# Side-chain chemistry at an antibody interface with the pro-hevein Barwin domain

The site considered here, on the Barwin domain of pro-hevein from Hevea brasiliensis, places aromatic and aliphatic side chains beside charges of both signs. An antibody Fv must cover the nonpolar surface while compensating polar groups for the water they lose.

Target: GSASNVLATYHLYNSQDHGWDLNAASAYCSTWDANKPYSWRSKYGWTAFCGPVGAHGQSSCGKCLSVTNTGTGAKTTVRIVDQCSNGGLDLDVNVFRQLDTDGKGYERGHITVNYQFVDCGD

Starting Fv: VH: QVQLVQSGAEVKKPGASVKVSCKASGYDILLSRFHWVRQAPGQGLEWMGRIFVLEDDTKYAPRLQDRVTMTRDTSTSTVYMELSSLRSEDTAVYYCARMGMSPEDRGMYWGQGTTVTVSS VL: DVVMTQSPLSLPVTLGQPASISCKSSQSLLDSDGIELLNWFQQRPGQSPRRLIYEGSNRDSGVPDRFSGSGSGTDFTLKISRVEAEDVGVYYCMQTDQYPYTFGQGTRLEIK

Co-folded model of the target and the binder:
């Protein structure tokens, strides 16, 4: 599935500082994915998911999204590790800034993205 | 509601420093963005800089960059602006202003202002 | 620095009549998401500033609907559909597109 013109905010997961530990980051999906190998947990940057296309909650944990910033055109792949309530995505701040190549989304606190569910390759 | 209370008025001599505090009450400042704006007597508004509290990320107006420092103390819900090497043209009312990071928390709140007078 | 030019600088208005304030920027304030990075502030006599409009046209919470912002690119307008006594003060536009953020010179609104 895919969705267009979706709100994305950012969150400081501190994934590297926490050793990519989902419990230490208090991520919703930690209940099911905390014991995944380090290589799985650190393969992609993290996001919370509450978008208009795709199941919310446990059934989307661990799935991957291809995310494109509609303004800048920047694109990356993220893994769903958390829930949110903004109706879109809550990206790790490092992913957010990677997509926000003109810096204006960071100043405002949000960007507009398109996303598509994709194979994580794992 | 967010309420911002700034420290009291200051009288300083040229060459001194001033540190103005801005304390948020009833609210944790972690997800807040603060701006400092000053207004000289009878003049318009001048943006001095901003600090994003969670990120501890500062940006200053180039004219002030060598003399201004903005910091925060999340344990006391307080942000600070320090201006050094004061000159008479730094006489102004200094305001802190806060806004949030999310669409649901877009409100902008202002402190009451702190008058800083620089005179010999 | 982005220069923000307001006109008029002094605006006497009859109570109940409309008022319009212009703000021009020295460069476009439109970001890559189509957002106008222009804000409007009101400062009543003896008070701190108060944001009225953000992102070109969005009213801040608690701002009466008689205030509206419009415009794009380099030309922006704040309108008050029916001026009330409490609207006396100075109005500033401010751009947040480029550091340093900059204000217009201000427009003093007075009741005649």

All structures and outcomes are computational predictions, not measurements. Antibody residues carry HC (heavy chain) or LC (light chain) and are numbered sequentially along each chain; unlabelled residues belong to the target. Each mutant is built on and compared with the baseline, the best design so far.

## 1. HC R33F/LC I35V

The HC R33F/LC I35V variant is predicted to bind far better and becomes the baseline. HC Arg33 hydrogen-bonds to Tyr10 and the backbone of Tyr106 and Glu107, whereas phenylalanine lies against the latter two. HC Leu30 gains contact with Leu12, and HC Leu31 with Tyr10 and His11. LC residue 35 stays against Arg108. Better nonpolar packing is a plausible cause, although neither mutation is isolated.

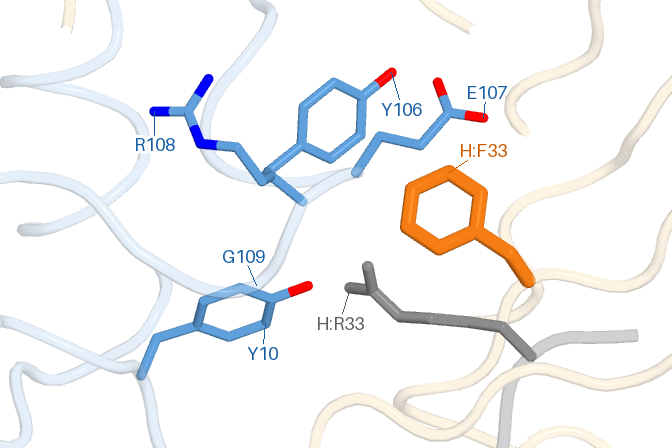
HC R33F near Tyr10, Tyr106 and Glu107, with the old side chain gray, the new one orange and target residues blue. The close-ups each come from a single predicted structure, whose polar contacts are dashed; a bond that most other predictions lack is treated as absent in the text.

## 2. HC M101K/P103M

HC M101K/P103M, compared with the baseline, is predicted to reduce affinity and is discarded. HC Lys101 keeps methionine's contacts with Tyr10 and Glu107 and adds hydrogen bonds to the Glu107 and Arg108 backbone. HC Met103 reaches Cys84, Ser85 and Asn86, where proline only grazes the target. However, HC Arg106 and LC Asp97 lose hydrogen bonds, and desolvating lysine may add a further cost.

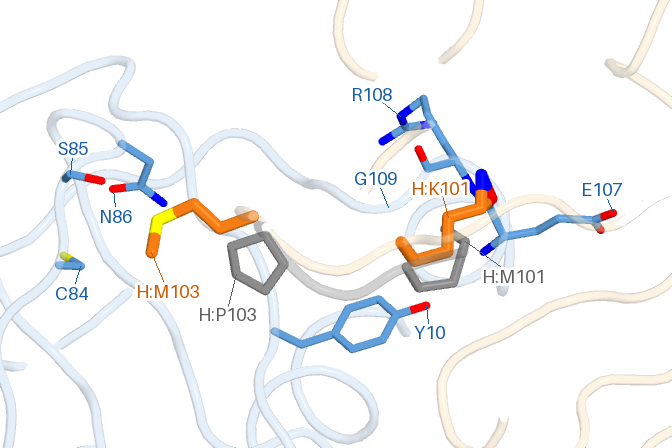
HC M101K/P103M with Tyr10, Cys84 to Asn86 and Glu107 to Gly109.

## 3. HC E55D/M99E/LC D33Q

Introduced together, HC E55D/M99E/LC D33Q give an improved predicted affinity and a new baseline. LC residue 33 trades its Arg108 salt bridge for hydrogen bonds to Asn69, Thr70, Arg108 and the Thr112 backbone. HC Asp55 keeps the Arg97 salt bridge, and HC residue 99 remains marginal. Glutamine's amide network is the most visible change, but the gain could arise from any of the mutations.

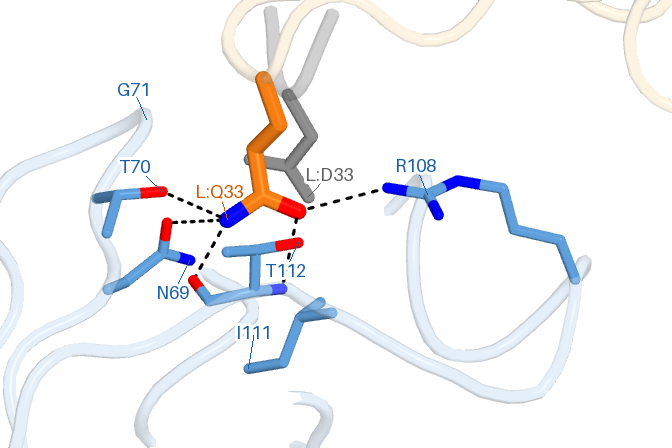
LC D33Q with Asn69, Thr70, Arg108 and Thr112.

## 4. HC R50Y/LC Q33R

The HC R50Y/LC Q33R variant is expected to bind far worse and is dropped. In the baseline, HC Arg50 pairs with Glu107 and LC Gln33 bonds to Arg108. The mutant cannot be placed reliably on the target, so its contacts offer no explanation. Repulsion between LC Arg33 and Arg108 is one possibility.

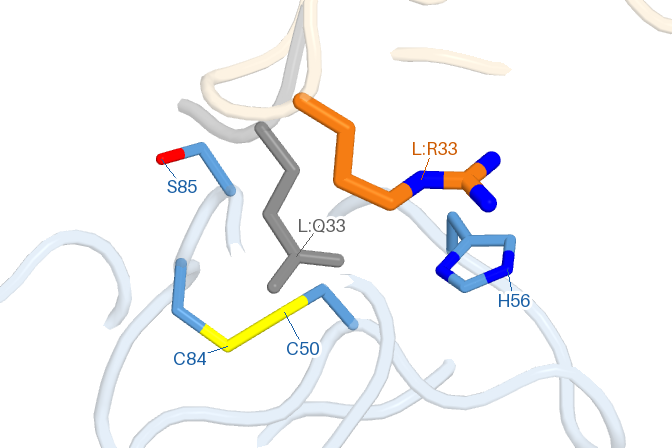
LC Q33R, with the old binder overlaid on the new pose, and Cys50, His56, Cys84 and Ser85.

## 5. HC R106L/LC Q33S

HC R106L/LC Q33S is predicted to reduce affinity sharply, so the baseline stands. HC Arg106 donates a hydrogen bond to the Arg108 backbone, whereas leucine finds no lasting contact. The short LC Ser33 gives up glutamine's network and only brushes Gly71 and Arg108. Loosening both loops around Arg108 may explain the decline.

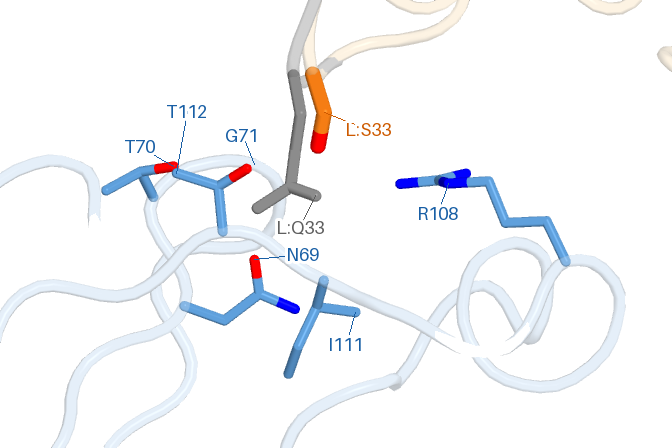
LC Q33S with Asn69, Gly71, Arg108 and Thr112.

## 6. LC Q33D/V35I

With LC Q33D/V35I, computed affinity is roughly conserved, and the baseline is unchanged. LC Asp33 replaces the amide's hydrogen bonds with an Arg108 salt bridge, while the larger LC Ile35 touches His110 as well as Arg108. Charge pairing and added packing appear to balance the lost network.

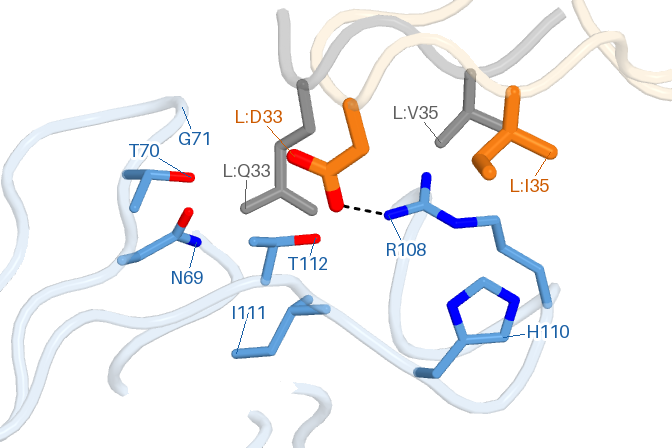
LC Q33D/V35I with Arg108, His110 and Thr112.

## 7. HC D55E/LC Q33S

The HC D55E/LC Q33S variant is modelled to bind worse and is not kept. HC Glu55 still pairs with Arg97, but HC Asp57 no longer does, perhaps because the longer acid disturbs the arrangement. Of glutamine's contacts, LC Ser33 retains only the Arg108 hydrogen bond. Either mutation could contribute.

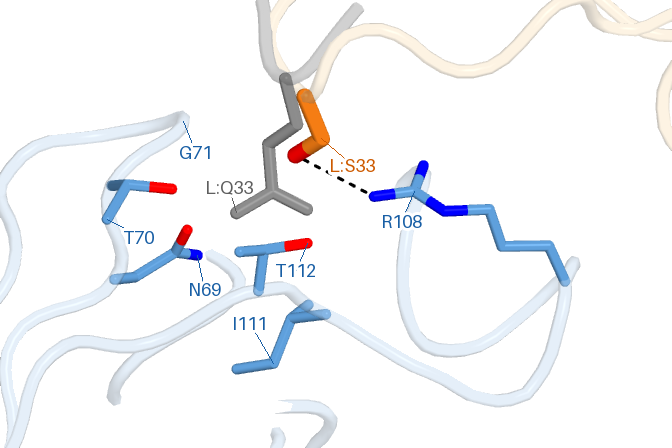
LC Q33S with Asn69, Thr70, Arg108 and Thr112.

## 8. LC Q33S/Y99H

LC Q33S/Y99H is predicted to enhance affinity slightly and becomes the baseline. LC Ser33 again keeps only the Arg108 hydrogen bond, and LC His99 bonds to Glu107 as tyrosine does. The contacts do not explain this small gain, but it suggests that glutamine's wider network is dispensable.

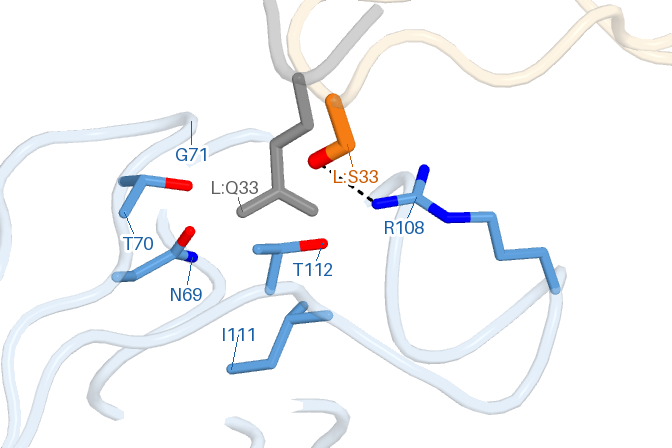
LC Q33S with Thr70, Arg108, Ile111 and Thr112.

## 9. HC R50Y/LC S33Q

Introducing HC R50Y/LC S33Q leaves predicted affinity about the same, and neither mutation is retained. HC Tyr50 replaces the Glu107 salt bridge with a hydrogen bond and packing, while LC Gln33 rebuilds its network. Tyrosine is tolerated here, which points toward LC Arg33 as the liability in mutant 4, although the backgrounds differ.

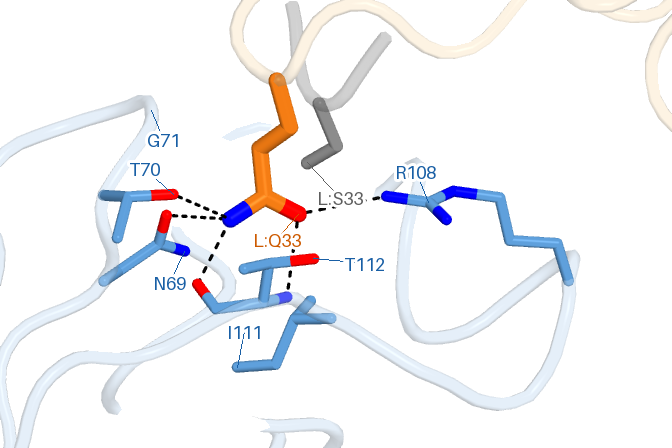
LC S33Q with Asn69, Thr70, Gly71, Arg108 and Thr112.

## 10. HC F52E/LC S32H

The HC F52E/LC S32H variant is predicted to bind far worse and is discarded. HC Phe52 rests against Tyr10 and Tyr106. Glutamate loses Tyr10 and bonds to Arg97 and Tyr106, both of which HC Asp57 releases. LC His32 keeps the Gly71 contact and adds a hydrogen bond to Asp102. The new polar contacts may not repay the loss of an aromatic ring and the crowding of acids.

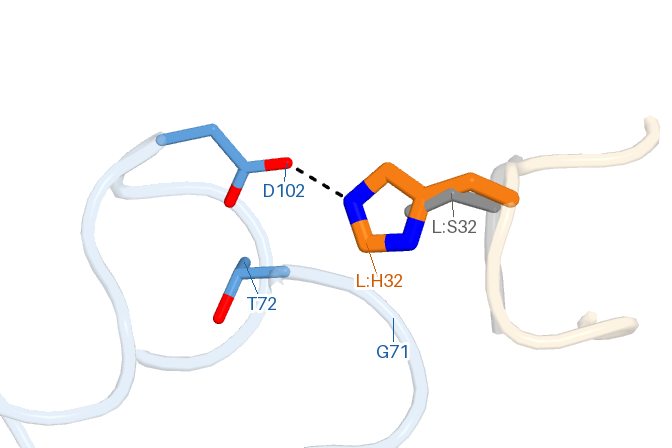
LC S32H with Gly71, Thr72 and Asp102.

## 11. HC L31T/LC E55Q

Relative to the baseline, HC L31T/LC E55Q is expected to reduce affinity greatly and is dropped. HC Leu31 spans Tyr10, His11 and Leu12, but the smaller threonine reaches only Leu12. LC residue 55 shifts its hydrogen bond from His110 to the Arg108 backbone, and LC Asp97 loses its Lys104 salt bridge. Both nonpolar and ionic losses may matter.

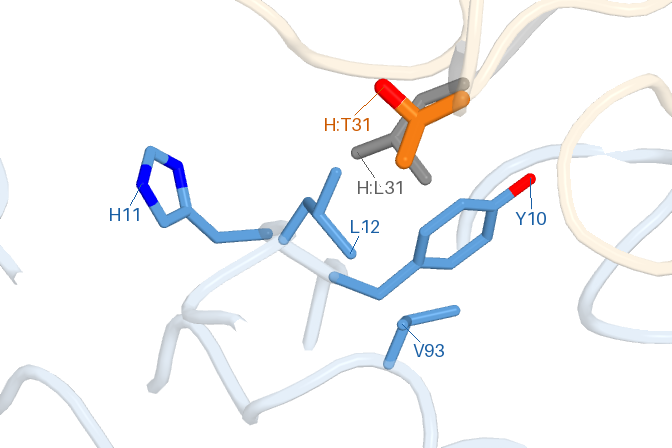
HC L31T with Tyr10, His11, Leu12 and Val93.

## 12. HC F33V/D55E

With HC F33V/D55E, computed affinity is severely compromised, and the baseline stands. HC Phe33 covers Tyr106 and Glu107, whereas valine makes no persistent contact, presumably for lack of reach. HC Glu55 keeps the Arg97 salt bridge while HC Asp57 loses it, as in mutant 7, so the missing ring may not be the sole cause.

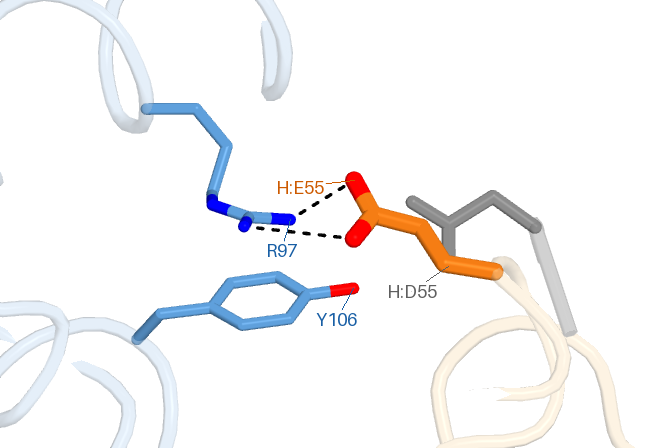
HC D55E with Arg97 and Tyr106.

## 13. HC E99M/LC H99F

The HC E99M/LC H99F variant is modelled to bind worse and is not kept. LC Phe99 has no side-chain donor to replace histidine's hydrogen bond to Glu107, a plausible reason for the decline. HC residue 99 only skims Glu107 in either form, though an indirect effect remains possible.

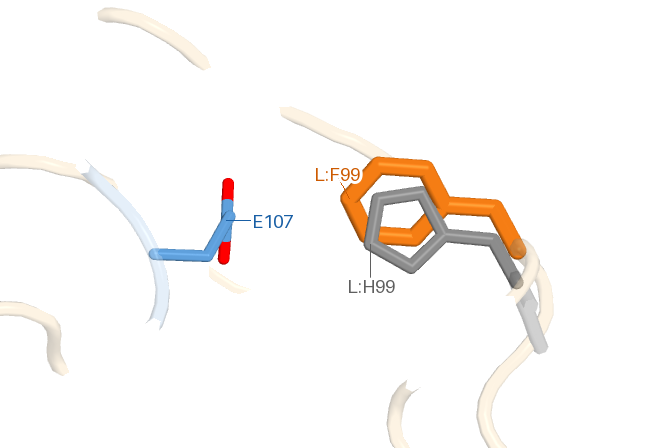
LC H99F with Glu107.

## 14. HC D57V/P103Q/LC D97E

HC D57V/P103Q/LC D97E is predicted to roughly preserve affinity, leaving the baseline in place. HC Val57 forfeits aspartate's bonds to Arg97 and Tyr106. HC Gln103 hydrogen-bonds to Thr9 and Asp90, where proline simply rests on Thr9, and LC Glu97 maintains the Lys104 salt bridge. Gains and losses may cancel.

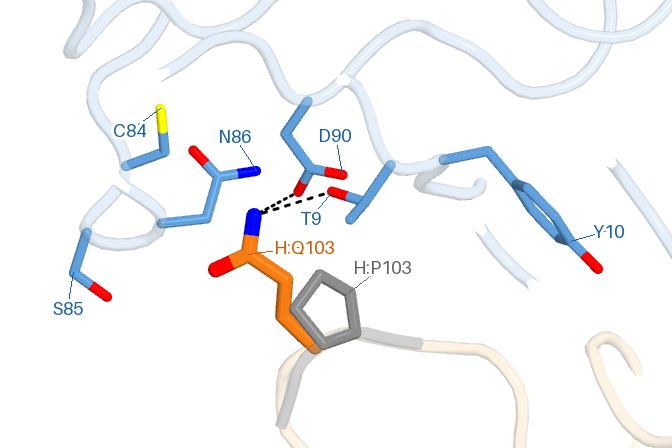
HC P103Q with Thr9, Asn86 and Asp90.

## The best design and the preferences of the site

Mutant 8 is the best design overall and is predicted to bind far better than the starting Fv. It carries HC R33F/E55D/M99E and LC D33S/I35V/Y99H.

Final Fv: VH: QVQLVQSGAEVKKPGASVKVSCKASGYDILLSFFHWVRQAPGQGLEWMGRIFVLDDDTKYAPRLQDRVTMTRDTSTSTVYMELSSLRSEDTAVYYCAREGMSPEDRGMYWGQGTTVTVSS VL: DVVMTQSPLSLPVTLGQPASISCKSSQSLLDSSGVELLNWFQQRPGQSPRRLIYEGSNRDSGVPDRFSGSGSGTDFTLKISRVEAEDVGVYYCMQTDQHPYTFGQGTRLEIK

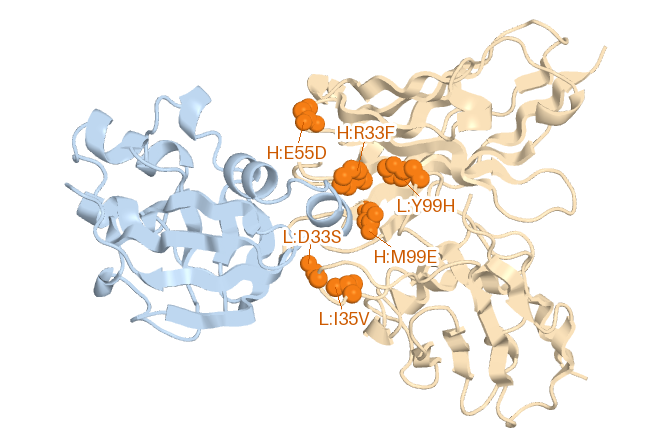
The final complex, with the target pale blue, the binder pale orange and side chains that differ from the start as orange spheres.

Because mutations are made in groups, preferences at single positions are inferences. The predictions favor a nonpolar heavy-chain surface, with aromatic rings at HC 33 and HC 52 against Tyr106 and leucine at HC 31 across Tyr10 to Leu12.

Around this surface, they favor partners for the target's charges. Arg97 is better served by aspartate than by glutamate at HC 55, and Lys104 pairs with either acid at LC 97. Glu107 suits hydrogen-bond donors: arginine or tyrosine at HC 50, and histidine or tyrosine at LC 99. Arg108 is held by LC Asp31 and, through its backbone, by HC Arg106, while LC 33 accommodates serine, glutamine or aspartate in suitable backgrounds.

The predictions disfavor smaller or charged replacements in the nonpolar surface, removal of the donors at LC 99 and HC 106, and added positive charge at LC 33 or HC 101. Extra hydrogen bonds alone do not reliably improve predicted affinity.